Engineer: A helical surface that mixes oily and charged side chains poses a chemical problem: a binder has to cover the first kind without stranding the second away from water. The surface here belongs to a hemerythrin domain-containing protein from Devosia, possibly just one domain of it.

The target sequence is: MIGDSTFKALNDCYLRLLSTCDALEAVADALPGPVAADHCRALASATLGIVAETHKIEEQVLLPALAASTRQELRLVAERLRQEHAFDSLTAMEIDDALGSLADGRPSLSADAIGYLLRSFFESVRRHVHAEQDLILLISNENSSGRHHH

The starting design, a 74-residue minibinder, is: MSLLELLLRRMEDYYEELDILIYGYYAIAKSGKDNPDRKKLLKKRLKILSKQYQFFAELVEVALEKEEEEEEEQ

Folding the sequences together gives this model.
């Protein structure tokens, strides 16, 4: 956890995103059993919303901090993170389609394939959140440690 | 955690994402149903993930070169 208020809103987004991943996992675990249509639709909407909100705040706070770094590697990571946002948006759309098809009672994929799609998404998001949290800690510690270590 | 360790972890993360994606592709193939929209999306994800892996591998090379330059200056 970061003690810097600069990233508080972003860390709050990460907690909500991880909670959404837990809900997606519960759906995947229930398959091929039934899942309530209203739940699938609500979860799809919540997933798209929190992904978009997290990307917006990352672009307002995290990416400028990386782009301002004196280390070239961190500046290059900032450019790559925009591509990760496009990837996350694409996979969130796949989740929206999959949950919608379950809610409509007309899935074009088997329950097994939908389960793998869901797991691919929430495991990817969990790993990306943890990596971004590590990156934030790296930036925060280097700034603070540099002032305290001679 | 050092920047080098962070970059190596990102490479490992993308490798694990590729592994899960491959299982999803096998599940579609084993179903016997041709789903060209899902195959197209899996192909796009595979392309993006492999490029992300390559990108971080190149950053590891840069980090190692800077480490070598610092040792030579001592």
């Amino acid at each position: 956890m970061i003690g810097d208020s600069t990233f508080k809103a972003l860390n709050d987004c990460y907690l909500r995103l991880l909670s959404t991943c837990d809900a997606l996992e519960a759906v995947a675990d229930a398959l091929p059993g039934p899942v309530a249509a209203d739940h699938c639709r609500a979860l799809a909407s919540a997933t798209l919303g929190i992904v978009a909100e997290t990307h917006k705040i990352e672009e307002q706070v995290l990416l400028p901090a990386l782009a301002a770094s004196t280390r070239q590697e961190l500046r290059l990571v900032a450019e790559r993170l925009r591509q990760e946002h496009a990837f996350d948006s694409l996979t969130a759309m796949e989740i929206d389609d999959a949950l919608g098809s379950l809610a409509d009672g007309r899935p074009s994929l088997s329950a097994d394939a939908i389960g793998y799609l869901l797991r691919s998404f929430f495991e990817s998001v969990r790993r990306h959140v943890h990596a971004e949290q590590d990156l934030i800690l790296l930036i925060s510690n280097e700034n603070s440690s540099g002032r305290h270590h001679h | 955690m050092s920047l080098l360790e962070l970059l190596l972890r990102r490479m490992e993360d993308y490798y694990e994402e590729l592994d899960i994606l491959i299982y999803g592709y096998y599940a579609i193939a084993k179903s016997g149903k041709d789903n060209p929209d899902r195959k197209k999306l899996l192909k796009k994800r595979l392309k993006i993930l492999s490029k992300q892996y390559q990108f971080f591998a190149e950053l590891v090379e840069v980090a190692l070169e800077k480490e070598e330059e610092e040792e030579e200056e001592q």

Analyst: The structures and binding effects here are all model predictions, and experiments might show something different. The starting design has no reliable placement on the target, so its contacts are unknown. It serves as the current lead, against which a step is compared.

Engineer: The first step is R9L/Y14N, both in the binder's first helix. What happens?

Analyst: Predicted affinity is lower, and the pair is dropped. The variant has no dependable pose either, so contacts cannot explain the result, and neither substitution can be singled out.

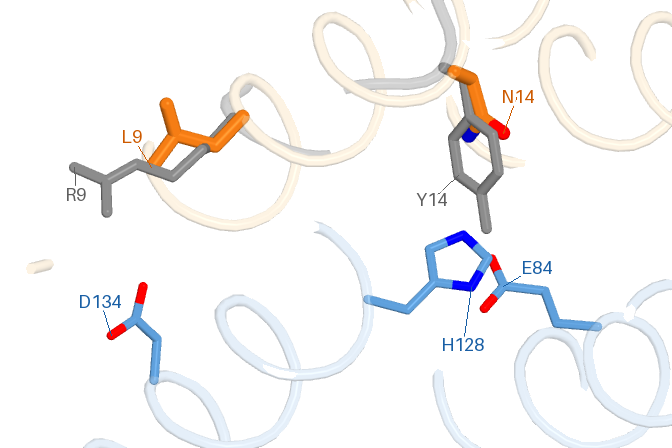
R9L/Y14N near target E84, H128 and D134, with old side chains gray, new ones orange and target residues blue. In every panel, a dashed line is a polar contact in that particular model; a bond that most other predictions lack is treated as absent in the text.

Engineer: What about L41I, in the second helix, where the leucine has no known partners?

Analyst: Predicted affinity is about the same, so the starting design stays. I41 does get a defined position against the target's A113, Y116 and L117. That largely nonpolar patch should suit either isomer.

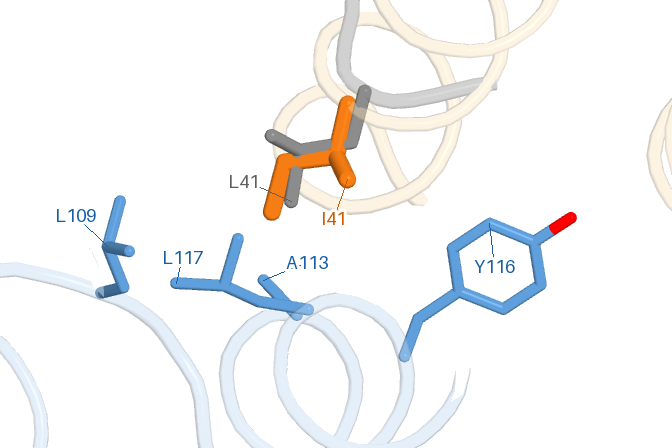
L41I with target L109, A113, Y116 and L117, the old binder overlaid on the new pose.

Engineer: And L7Y, in the first helix, again with no established contacts?

Analyst: It leaves predicted affinity essentially unchanged and is not kept. The placement remains uncertain, so there is no structural reason to offer.

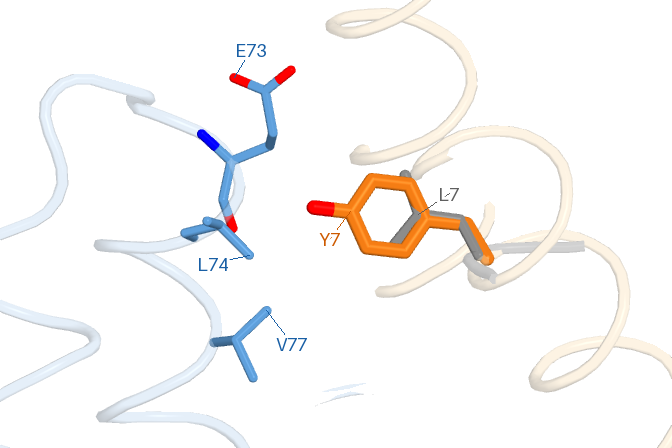
L7Y near target E73, L74 and V77.

Engineer: I48F replaces a second-helix isoleucine whose partners are also unknown. How does it fare?

Analyst: Predicted affinity is higher, and this becomes the current lead. The binder now has a credible pose, with F48 lying against target Q83, E84 and F87. A broad ring can meet another aromatic and cover the carbon portions of polar side chains, which probably helps seat the helix.

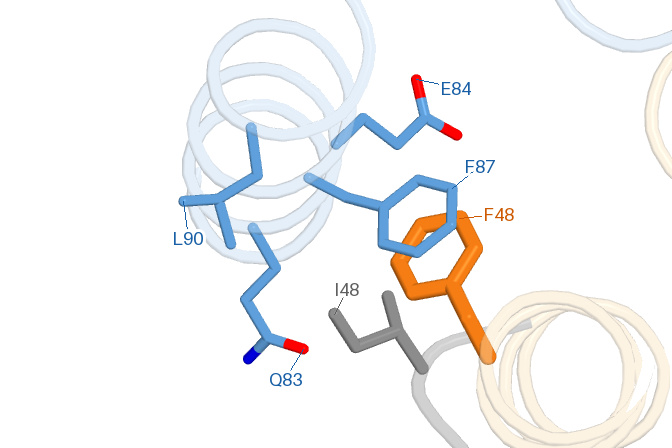
I48F with target Q83, E84, F87 and L90.

Engineer: Next is E16D/F48E. Binder E16, in the first helix, forms a salt bridge with target R127, and F48 has the contacts you just described.

Analyst: Predicted affinity is far lower, and both are discarded. The pose becomes unreliable again. A shorter acid might not reach R127, and glutamate puts a negative charge where the ring met E84 and F87. This step alone cannot separate those explanations.

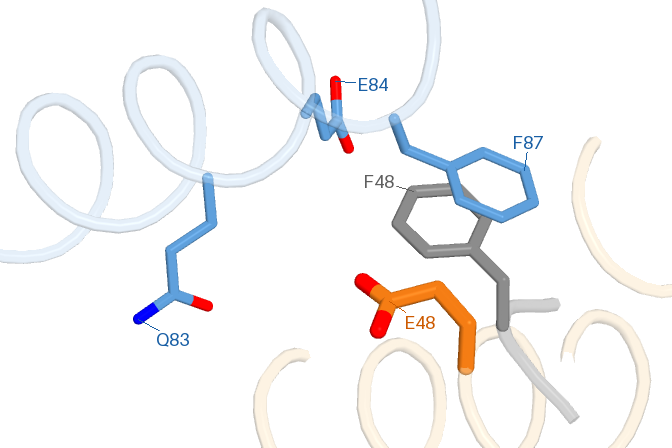
F48E with target Q83, E84 and F87.

Engineer: Binder L59, farther along the second helix, rests against target E73 and L76. What does L59G do?

Analyst: The result is a far lower predicted affinity, so leucine stays. No trustworthy pose remains. Glycine removes the nonpolar contact and also tends to destabilize helices, and either effect could be responsible.

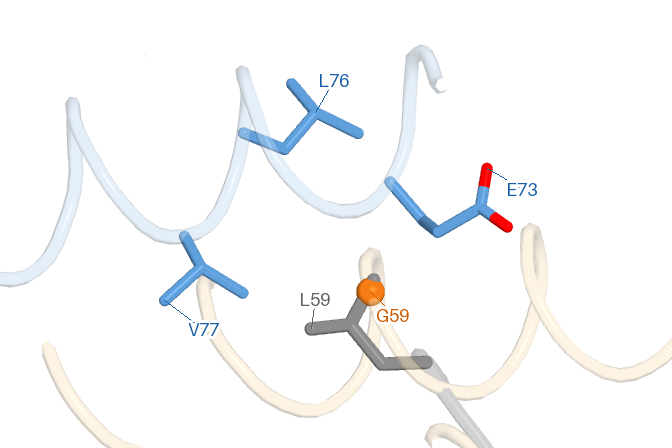
L59G with target E73, L76 and V77.

Engineer: How about E17F? This first-helix glutamate lies against target S124 and R127, hydrogen bonding to the serine and pairing with the arginine's charge.

Analyst: With phenylalanine, predicted affinity is lower, and E17 is retained. The variant cannot be placed with confidence. A ring offers neither the hydrogen bond nor the salt bridge, so this polar spot seems to prefer a polar partner.

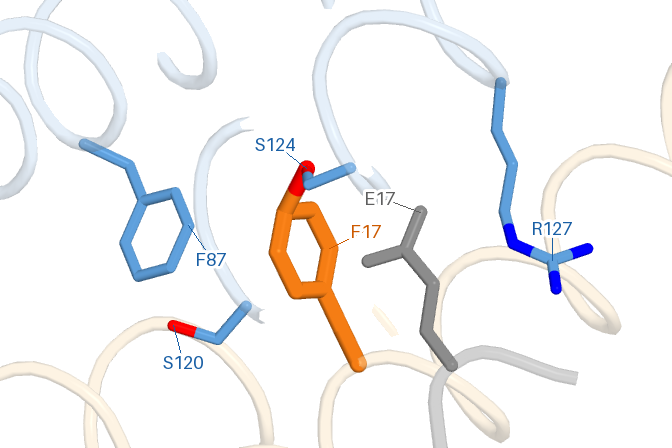
E17F with target F87, S120, S124 and R127.

Engineer: Near the start of the first helix, L6 contacts target D134 and L135. What comes of L6W?

Analyst: Predicted affinity is far higher, and W6 joins F48 in the current lead. Tryptophan keeps those partners, extends to V77, A131 and L138, and hydrogen bonds to the backbone of A131. The indole likely fills a hydrophobic patch that leucine only partly covered, while its NH provides a polar anchor.

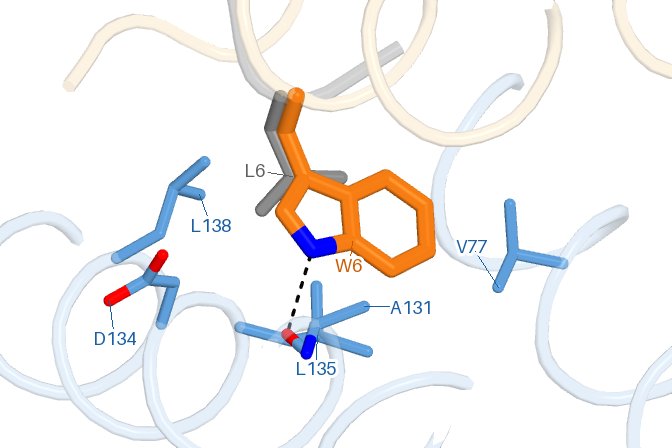
L6W with target V77, A131, D134, L135 and L138.

Engineer: A turn along, binder R10 leans on target A131. What about R10A?

Analyst: That gives a lower predicted affinity and is set aside. Alanine makes no consistent contact with the target, although binder E17 gains a hydrogen bond to target H128. Arginine's long side chain probably supplies packing that a methyl group cannot.

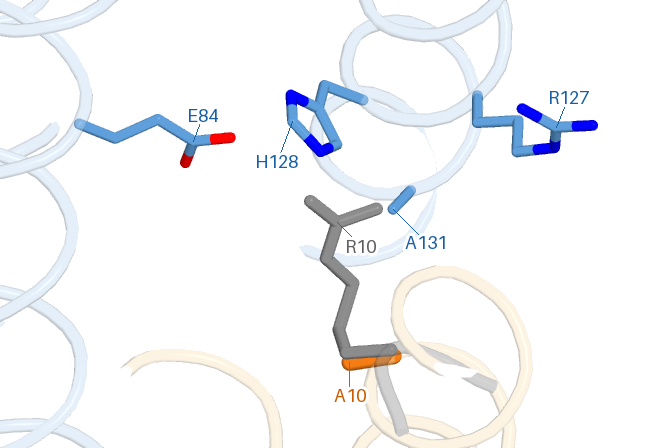
R10A with target E84, R127, H128 and A131.

Engineer: Then V62M, late in the second helix, where valine only grazes target E73?

Analyst: Here predicted affinity is higher, so M62 enters the current lead. Methionine settles against target Q72 and L76, plausibly because it is longer and more flexible, and it is also more at home in a helix. Binder K66 now sits near the like charge of target R71, but the step gains overall.

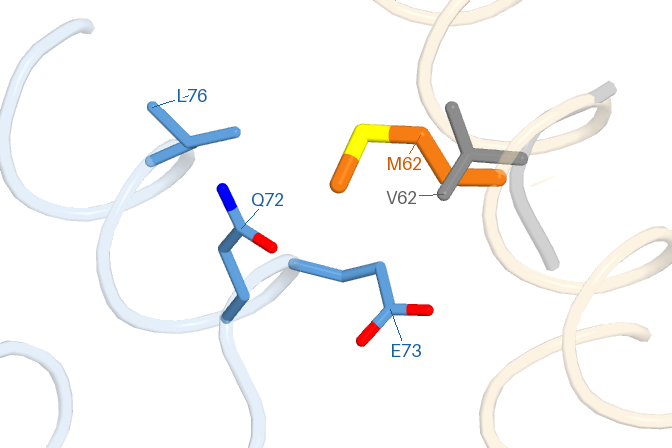
V62M with target Q72, E73 and L76.

Engineer: That same K66 also lies against target E73 and forms a salt bridge with it. What does K66Q change?

Analyst: Predicted affinity hardly moves, and the lysine stays. Q66 merely brushes R71. Removing the charge gives up an attraction and a repulsion together, and they may roughly cancel.

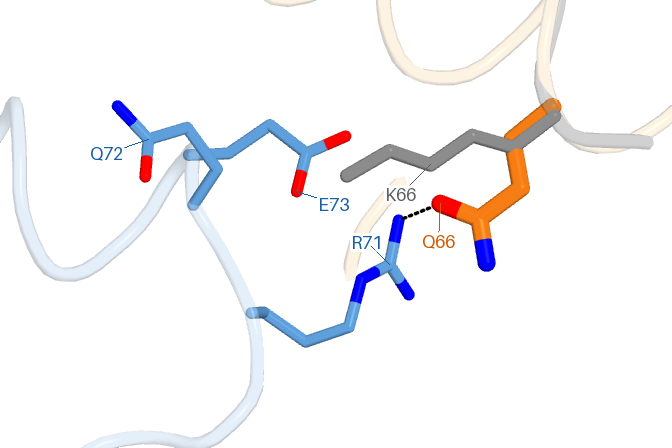
K66Q with target R71, Q72 and E73.

Engineer: Now L41I/R45N, both in the second helix. In the current lead, L41 touches target L117, while R45 lies on F87 and forms a salt bridge with E94.

Analyst: Together they give a higher predicted affinity, and both are carried forward. I41 meets A113, Y116 and L117, while N45 only skims F87 and S120. In the binder's first helix, Y25 and I28 gain contact with target Y116, and I20 with E123, though K66 stops packing against E73.

Engineer: Can either substitution take the credit?

Analyst: No. L41I alone was neutral, but in the starting design, and R45N is not isolated. The pair may let the binder settle closer around Y116, outweighing the lost salt bridge.

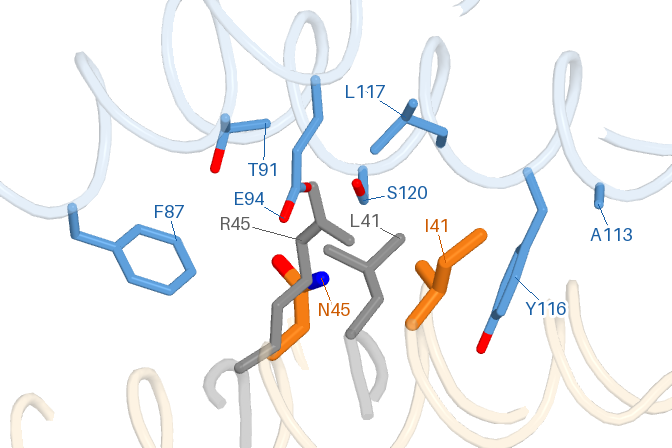
L41I/R45N with target F87, T91, E94, A113, Y116, L117 and S120.

Engineer: Binder F55, in the second helix, spans target L76, V77 and R80. How does F55L compare?

Analyst: Predicted affinity is lower, so F55 remains. Leucine keeps only R80, apparently lacking the reach to cover L76 and V77 too. Elsewhere, binder L7 loses target E73, and binder L21 loses its packing and backbone hydrogen bond to Y116. A new salt bridge from binder R10 to target E84 does not make up the difference.

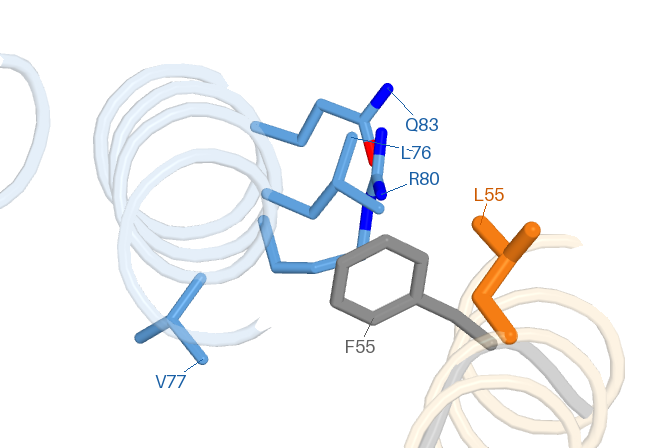
F55L with target L76, V77, R80 and Q83.

Engineer: What about E16D/A63E? E16 pairs with target R127, and A63, in the second helix, is only just in contact with target E73.

Analyst: There is no real change in predicted affinity, and neither is adopted. D16 loses the salt bridge and stays at the fringe of R127. E63 makes a backbone hydrogen bond with E73 but brings a like charge close to it. Binder L59 gains contact with E73, while I28 loses Y116. The effects may offset each other, or the E16 bridge may simply matter little.

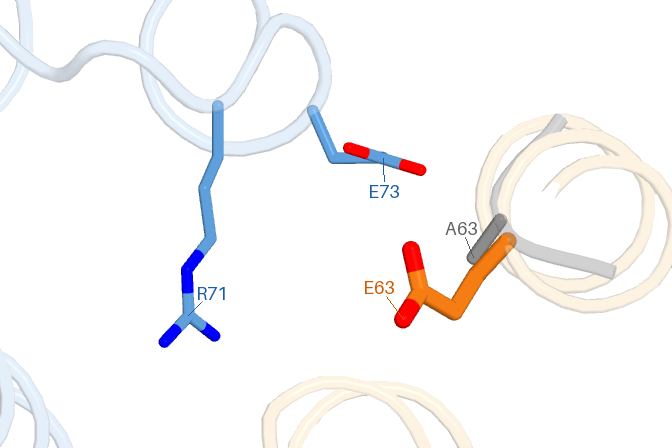
A63E with target R71 and E73.

Engineer: And F48E by itself? The ring currently sits against target E84 and F87.

Analyst: Predicted affinity is far lower, and F48 is kept. E48 still touches F87 and even forms a salt bridge with target R80. Other polar links appear too: binder E17 to R127, N35 to D112 and N45 to S120. But the binder's L7 loses E73, E16 loses its bridge to R127, and E17 its hydrogen bond to S124. The likely cost is trading aromatic packing for a partly buried charge near E84. This suggests F48E could also account for the earlier drop with E16D/F48E.

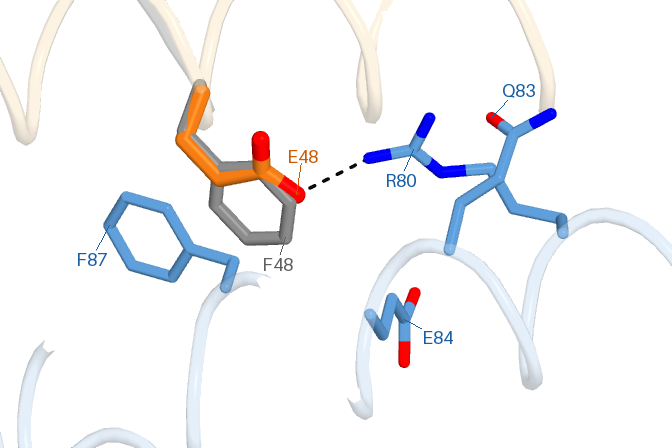
F48E with target R80, Q83, E84 and F87.

Engineer: What does K66Q do in this current lead, where the lysine's contact is a salt bridge with target E73?

Analyst: Again predicted affinity is about level, and K66 stays. Glutamine has no lasting target contact, while binder L59 gains E73 and I28 loses Y116. Since the charge is dispensable in both settings, this bridge at the edge of the interface probably contributes little.

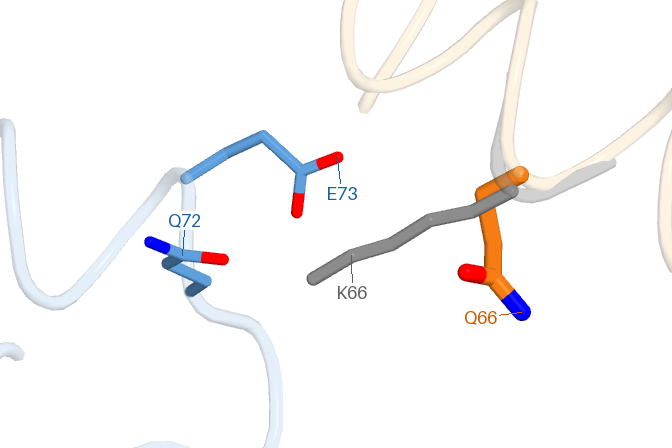
K66Q with target Q72 and E73.

Engineer: Which design comes out best overall?

Analyst: The one carrying L6W/L41I/R45N/I48F/V62M. Its predicted affinity is far higher than that of the starting design, and its interface is modelled with confidence.

Its sequence is: MSLLEWLLRRMEDYYEELDILIYGYYAIAKSGKDNPDRKKILKKNLKFLSKQYQFFAELVEMALEKEEEEEEEQ

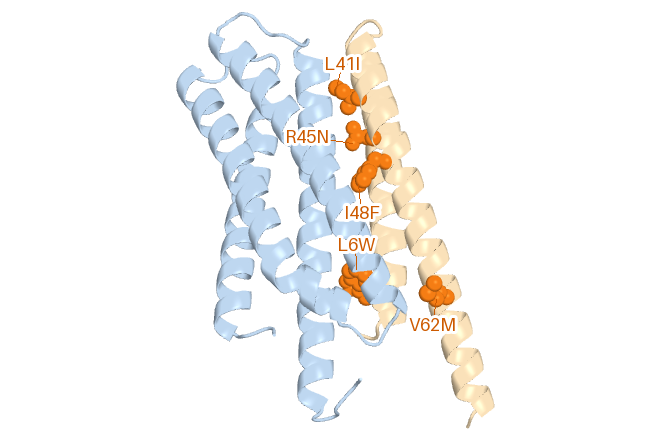
The whole final complex, with the target pale blue, the binder pale orange and side chains that differ from the start as orange spheres.

Engineer: So what does this target want from a binder?

Analyst: The predictions favor large hydrophobic side chains along both binder helices. W6 covers the target's V77, A131, L135 and L138, F48 meets E84 and F87, and F55 spans L76, V77 and R80. L59 and M62 add aliphatic contact around L76. At the other end, I41 with the smaller N45 is favored as a pair, with binder L21, Y25 and I28 also gathered around target Y116.

Polar residues are favored selectively: an acid at binder position 17 for target S124 and R127, and a long side chain such as arginine at 10 to reach A131. The salt bridges from binder positions 16, 45 and 66 appear more negotiable. The predictions argue against an acid at 48, glycine at 59, phenylalanine at 17, and trimming 55 to leucine or 10 to alanine. On this surface, a new salt bridge does not appear to replace a well-placed ring.